# Notes on a nanobody against a C40 family peptidase

The target is a C40 family peptidase from Pseudomonadota. C40 enzymes are cysteine peptidases, many of which cut bacterial cell-wall peptides.

Target sequence: MPQAIPDWAADFVGLPFRVGGRDRSGLDCWGLLVVVLQERFGLDVPVFDGIDFAGDRDRGSIAQFMAEHMDNWIEVPVGQEQPGDGILLRMMGHPVHVGVVVARGWMLHIEQGIDACLERYDGPQWRRRVIGFYRYYVG

Starting nanobody: EVQLVESGGGLVQTGGSLRLSCTASGSISRFLLMGWYRQVPGTQYELVAGILSSGRIFYEDSVKGRFTISRDNAKNTLYLQMNSLKPEDTGMYYCAGITFPIFAASWGQGTQVTVSS

Every structure and every binding effect described here is a computed prediction; nothing was measured. Numbering simply counts along each chain, so it differs from antibody schemes.

## How the starting design sits

The binder uses all three loops and much of its framework. In loop three, Phe100, Pro101, Ile102 and Phe103 pack among the target's Trp30, Phe48, Phe53, Met66 and Val96. Leu52 in loop two rests on the target's Ile131, beside a salt bridge from Arg56 to the target's Glu75. From the framework, Tyr45 hydrogen-bonds to the backbone of the target's Gly93, while Glu46 and Asp61 pair with the target's Arg90 and Arg128. This design is the first incumbent.

## Loop one and the tip of loop three

The first variant is Phe31Trp + Leu33Glu + Phe103Ser. Phe31 hardly reaches the target, Leu33 packs on the target's Ile131, and Phe103 lies against the target's Cys29, Phe53 and Val96. In this model, the trio appears to leave the binder far worse at binding the target. No dependable pose emerges, so there are no new contacts to read. A likely factor is polarity: Glu33 and Ser103 replace greasy side chains on greasy surface. The incumbent stays.

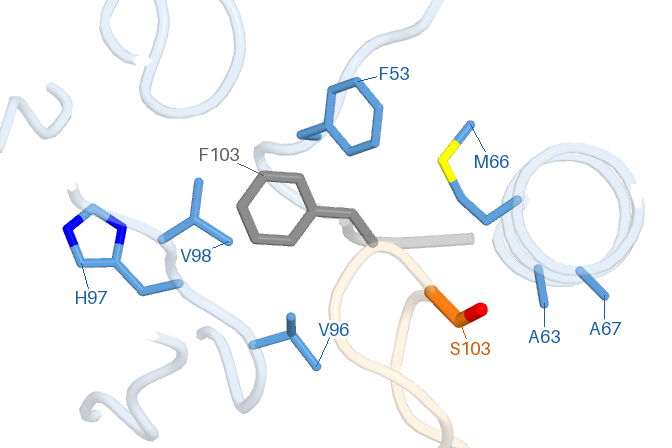
Phe103Ser, with the old side chain in gray, the new one in orange and the target's residues, including Phe53, Met66 and Val96, in blue. In every panel, a dashed line is a polar contact in that particular model; only those that persist from model to model count as bonds in the text.

Next comes Leu33Thr + Pro101Phe + Ala104Pro. Pro101 packs on the target's Trp30, Phe48 and Met66; Ala104 touches the target's Ile62 and Met66. Quick pass on the trio: it seems to hurt binding badly, by prediction. Again the pose is unreliable. Perhaps the bulkier Phe101 and Pro104 crowd a close-fitting loop, but the edits are not separated. The incumbent stays.

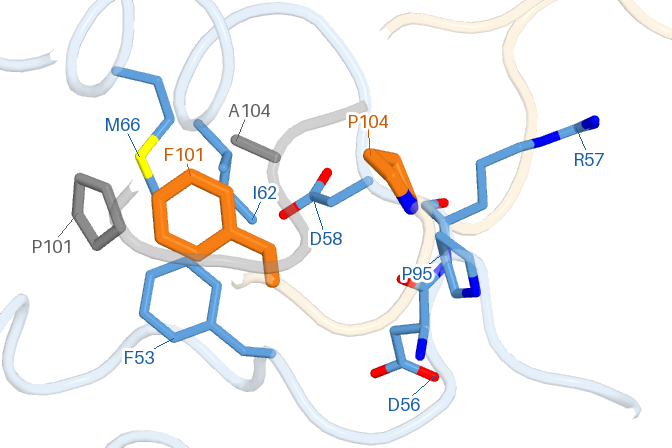
Pro101Phe and Ala104Pro, laid onto the earlier design's pose, near the target's Phe53, Ile62, Met66 and Pro95.

## Position 58 and its neighbors

Now take Leu32Phe + Phe58Tyr + Ile102Leu. Leu32 packs on the target's Tyr134 and bonds to it through its backbone, Phe58 packs on the target's Arg90, and Ile102 touches the target's Trp30, Val96 and Val98. Under this variant, predicted affinity for the target goes up. Phe32 spreads over the target's Met70, Leu88 and Tyr134, while Tyr58 adds hydrogen bonds to Arg90 and to the backbone of Arg128. Leu102 keeps only Trp30. Wider aromatic contact at 32 may help, though the trio shares the credit. All three mutations carry forward in the new incumbent.

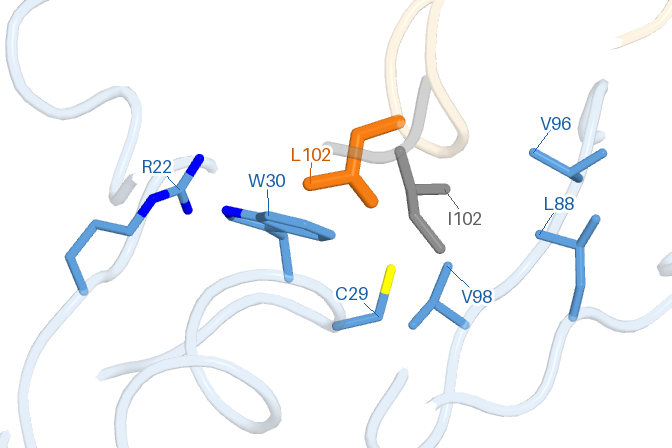
Ile102Leu beside the target's Cys29, Trp30, Leu88, Val96 and Val98.

From there, the variant is Arg56Lys + Tyr58Phe + Leu102Thr. Arg56 holds its salt bridge to the target's Glu75, and Tyr58 and Leu102 make the contacts just described. Here's what the trio does to this binder: it lowers predicted affinity by a wide margin. Lys56 keeps the salt bridge, but Phe58 loses its hydrogen bonds and its packing on Arg90, Thr102 has no steady partner, and the whole pose shifts. Small, polar Thr102 probably suits the greasy surface poorly. The incumbent stays.

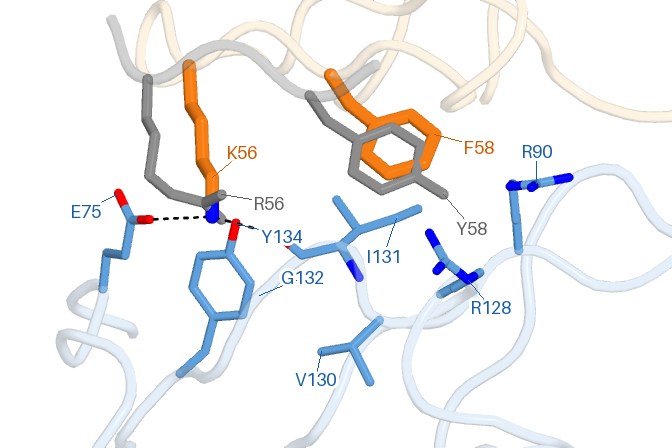
Arg56Lys and Tyr58Phe near the target's Glu75, Arg90, Arg128 and Ile131.

Leu52Tyr + Tyr58Ser + Phe100Val follows. Leu52 packs on the target's Ile131, Tyr58 spans Arg90 and Ile131, and Phe100 sits on the target's Met70 and Trp73. In this model, the trio appears to leave the binder far worse at binding the target. The pose is not trustworthy. Ser58 and Val100 both give up aromatic surface, which may be part of the cost. The incumbent stays.

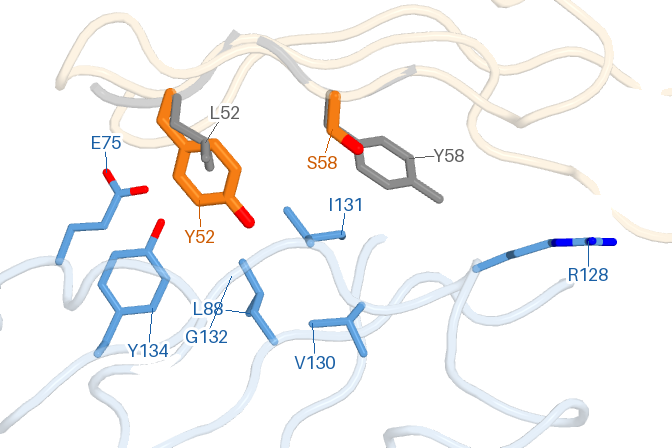
Leu52Tyr and Tyr58Ser, laid onto the earlier design's pose, near the target's Glu75, Arg128, Ile131 and Tyr134.

The next variant is Tyr58Lys + Leu102Pro, touching the same Arg90 contact and the same Trp30 contact. Quick pass on the pair: it seems to hurt binding severely, by prediction. The model finds no pose it can trust. Lys58 would place positive charge beside the target's Arg90 and Arg128, a plausible source of repulsion, but Pro102 is not cleared by this result. The incumbent stays.

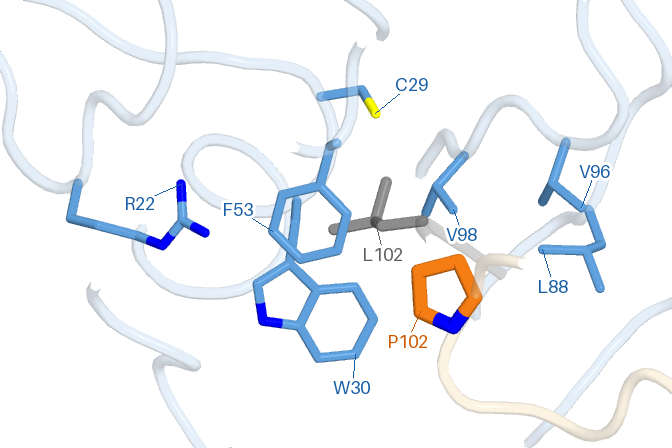
Leu102Pro beside the target's Trp30, Phe53, Val96 and Val98.

## Position 30 and the edge of the interface

Arg30Leu + Ile98Val moves to loop one and the start of loop three. Arg30 barely meets the target's Gln64; Ile98 packs on the target's Pro95. Under this variant, predicted affinity for the target goes up. Leu30 now packs on Gln64, and Val98 keeps Pro95. The visible gain is at 30, where an uncharged side chain may settle more easily, though the pair was not split. Both mutations carry forward.

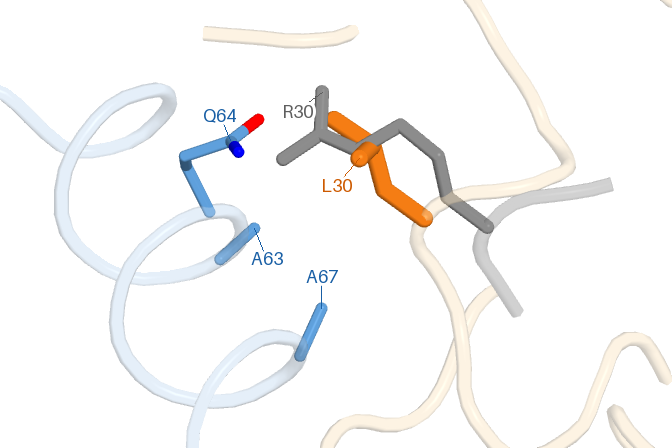
Arg30Leu near the target's Ala63, Gln64 and Ala67.

Leu30Phe + Tyr58Trp tries larger rings at two positions, against Gln64 and against Arg90 and Ile131. Here's what the pair does to this binder: it keeps predicted affinity about unchanged. Phe30 adds the target's Ala63. Trp58 still packs on Arg90 and Ile131, exchanging Tyr58's hydrogen bonds for one to the backbone of the target's Val130. Gains and losses plausibly cancel. The incumbent stays.

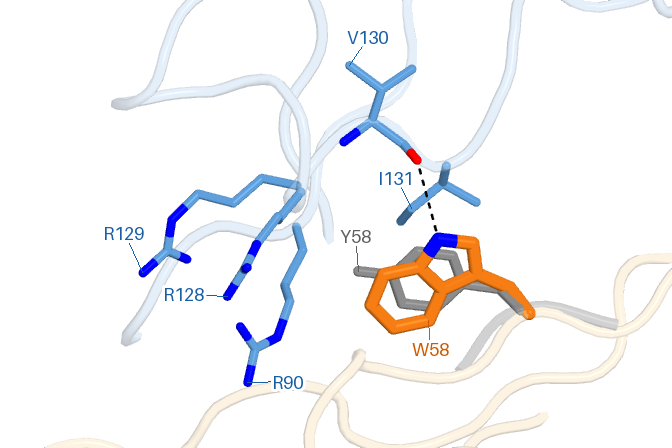
Tyr58Trp among the target's Arg90, Arg128, Val130 and Ile131.

Then comes Tyr58Phe + Thr99Leu + Leu102Pro. Tyr58 still has its hydrogen bonds, Thr99 packs on the target's Ala63 and Met66, and Leu102 now leans on Met66. In this model, the trio appears to leave the binder better at binding the target. Phe58 keeps Arg90 and Ile131 without the hydrogen bonds, Leu99 keeps its two partners, and Pro102 moves to Cys29. Glu46 loses its salt bridges to the target's Arg90 and Arg129, while Leu30 gains Ala67. Greasier Leu99 may fit its surroundings better, but credit is shared. All three carry forward.

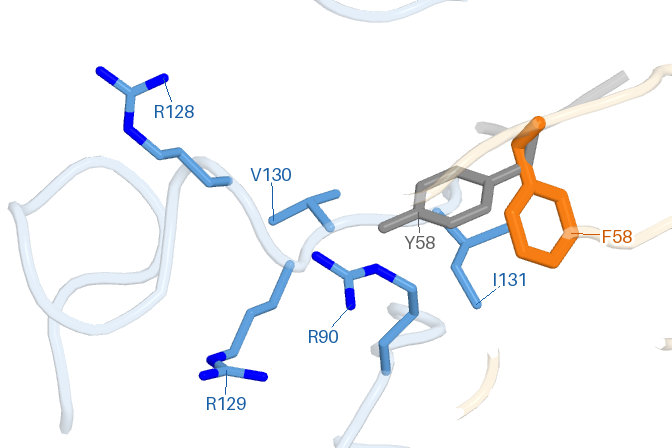
Tyr58Phe among the target's Arg90, Arg128, Arg129 and Ile131.

## The middle of loops two and three

Leu52Phe + Arg56Met + Leu99Arg changes the contact with Ile131, the salt bridge to Glu75 and the packing on Ala63 and Met66. Quick pass on the trio: it seems to hurt binding greatly, by prediction. No reliable pose appears. Met56 cannot pair with Glu75's charge, and Arg99 brings charge to greasy surface; either could contribute. The incumbent stays.

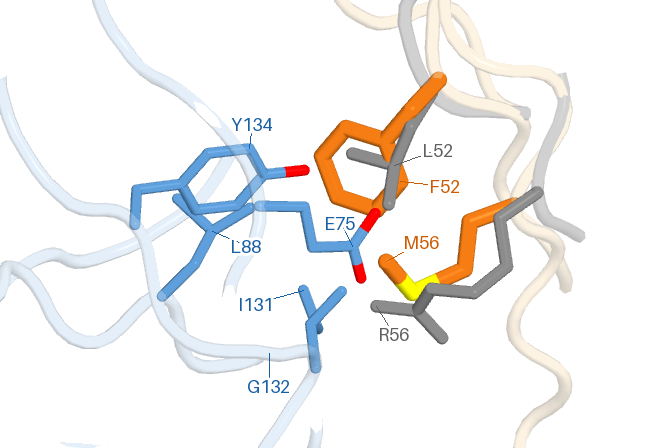
Leu52Phe and Arg56Met, laid onto the earlier design's pose, near the target's Glu75, Leu88, Ile131 and Tyr134.

Phe58Leu + Leu99Ile + Phe100Tyr is a gentler set. Phe100 now packs on the target's Trp30, Phe48, Met66 and Met70; the other two are as described. Under this variant, predicted affinity for the target holds about steady. Tyr100 gains a hydrogen bond to the target's Trp73 and Ile99 adds Ala67, but Leu58 lets go of Arg90. These similar side chains seem to trade contacts evenly. The incumbent stays.

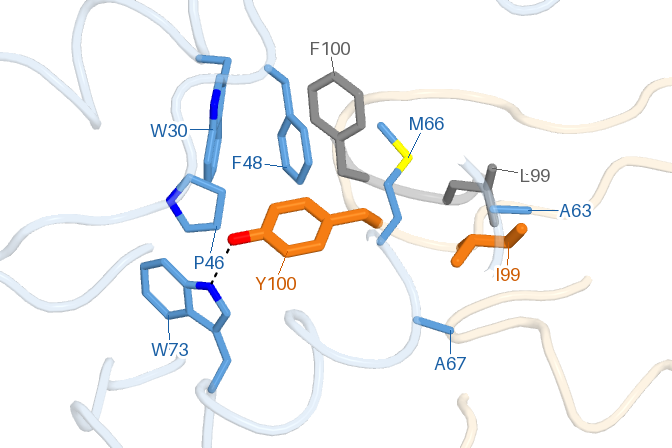
Leu99Ile and Phe100Tyr near the target's Trp30, Phe48, Met66 and Trp73.

Arg56His + Phe103Arg returns to the Glu75 salt bridge and to Phe103, which by now only grazes the target's Arg22, Asp28 and Pro95. Here's what the pair does to this binder: it lowers predicted affinity. His56 keeps a hydrogen bond to Glu75 but loses the salt bridge and the bond to Ile131's backbone; Arg103 merely grazes Pro95. The weaker charge pairing is a reasonable suspect. The incumbent stays.

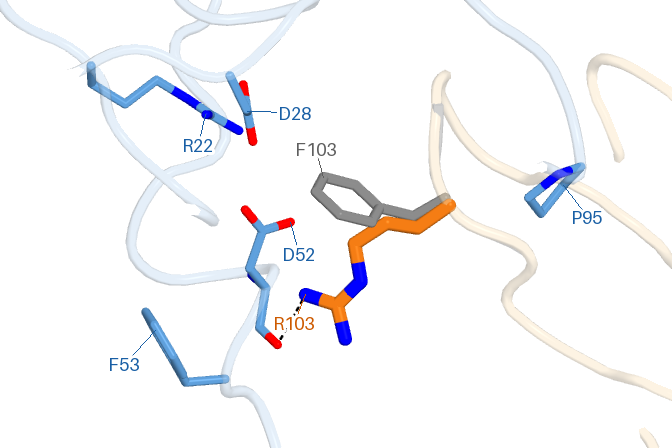
Phe103Arg near the target's Arg22, Asp28, Phe53 and Pro95.

## Loop one again, and the end of loop three

Leu30Val + Phe32Tyr alters two loop-one contacts: Leu30 on Gln64 and Ala67, and Phe32 on Met70, Leu88 and Tyr134. In this model, the pair appears to leave the binder far worse at binding the target. Val30 has no steady partner and Tyr32 loses Tyr134. Glu46 regains its salt bridges to Arg90 and Arg129, yet that does not compensate. Valine is probably too short to reach. The incumbent stays.

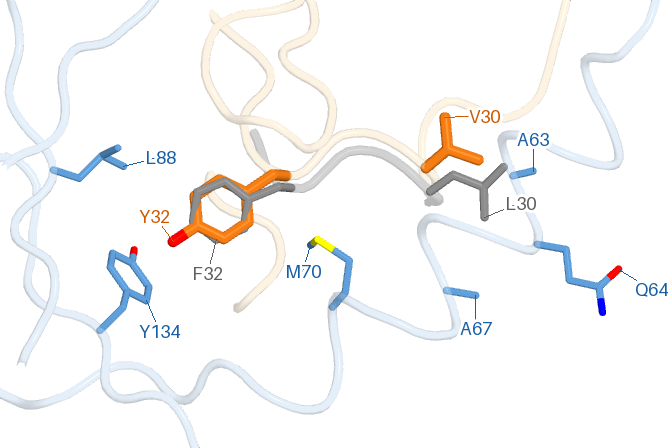
Leu30Val and Phe32Tyr near the target's Gln64, Ala67, Met70, Leu88 and Tyr134.

Leu33Pro + Phe100Asn + Phe103Ile affects Leu33's packing on the target's Val96, Phe100's broad contact and Phe103's light one. Quick pass on the trio: it seems to hurt binding heavily, by prediction. The pose cannot be relied on. Asn100 would put a small polar group where an aromatic ring filled greasy surface, a likely part of the loss. The incumbent stays.

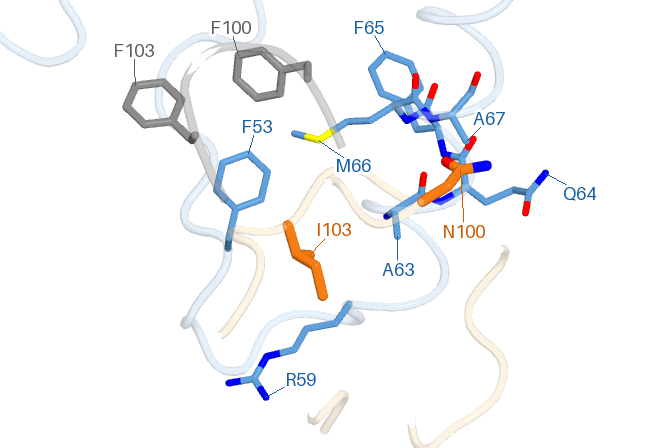
Phe100Asn and Phe103Ile, laid onto the earlier design's pose, near the target's Phe53, Ala63, Met66 and Ala67.

Leu52Ile + Phe103Trp + Ala105Gly includes Ala105, which has no steady contact with the target. Under this variant, predicted affinity for the target goes down sharply. Ile52 keeps Ile131, Trp103 gains the target's Trp30, Phe48 and Phe53, and Gly105's backbone bonds to Arg59. Meanwhile Leu30 loses Ala67 and Leu33 loses Val96. The contacts do not explain so large a drop. The incumbent stays.

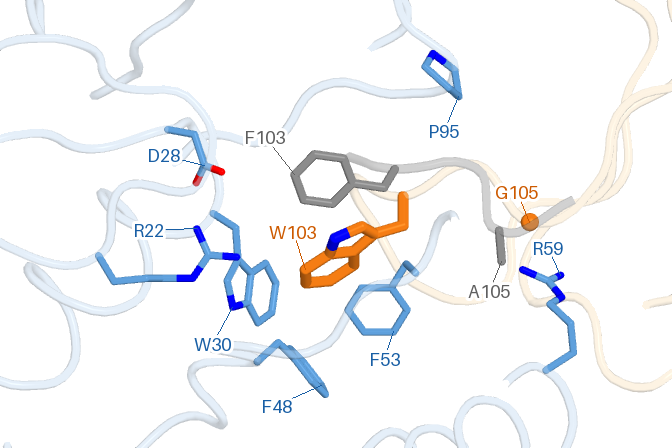
Phe103Trp and Ala105Gly near the target's Trp30, Phe48, Phe53, Arg59 and Pro95.

## The final design

The best design is the incumbent set by Tyr58Phe + Thr99Leu + Leu102Pro. Relative to the start it carries Arg30Leu, Leu32Phe, Ile98Val, Thr99Leu and Ile102Pro, with position 58 back to Phe. Its predicted improvement over the start is large.

Final nanobody: EVQLVESGGGLVQTGGSLRLSCTASGSISLFFLMGWYRQVPGTQYELVAGILSSGRIFYEDSVKGRFTISRDNAKNTLYLQMNSLKPEDTGMYYCAGVLFPPFAASWGQGTQVTVSS

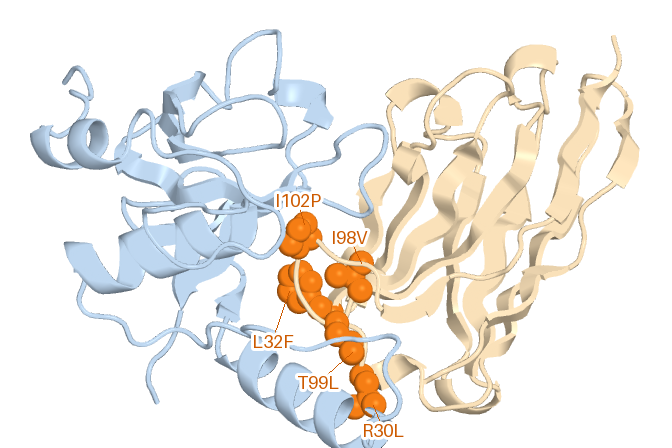
The whole final complex, with the target in pale blue, the binder in pale orange and the side chains that differ from the start as orange spheres.

## What this target wants from a binder

The predictions favor greasy side chains facing the target's hydrophobic surface. Position 100 wants an aromatic ring: Phe serves well, Tyr is tolerated, and the sets with Val or Asn fail. Position 99 accepts Leu or Ile, while Arg appears only in a failure. Leu at 30 reaches Gln64 and Ala67; Phe is tolerated there, but Val comes with a heavy loss. Phe at 32 is favored. Leu at 33 and 52 and Pro at 101 are best left alone, since every set that changes them does badly.

At 56, Arg is the safe choice opposite Glu75. Lys, Met and His all appear in losing sets, though Lys keeps the salt bridge, so its own cost is unknown. Position 58 is forgiving of Phe, Tyr, Trp and Leu beside Arg90 and Ile131; Ser and Lys are riskier. Pro at 102 depends on its company, failing beside Lys58 and succeeding beside Phe58 and Leu99.

Position 103 is a caution. Ser, Arg, Ile and Trp all sit in losing sets, although Phe103 barely meets the target in the later incumbents. Keeping Phe is prudent, but the contacts do not say why. Above all, avoid placing charge or small polar groups on the greasy patch, and remember that most of these lessons come from mutations tested together.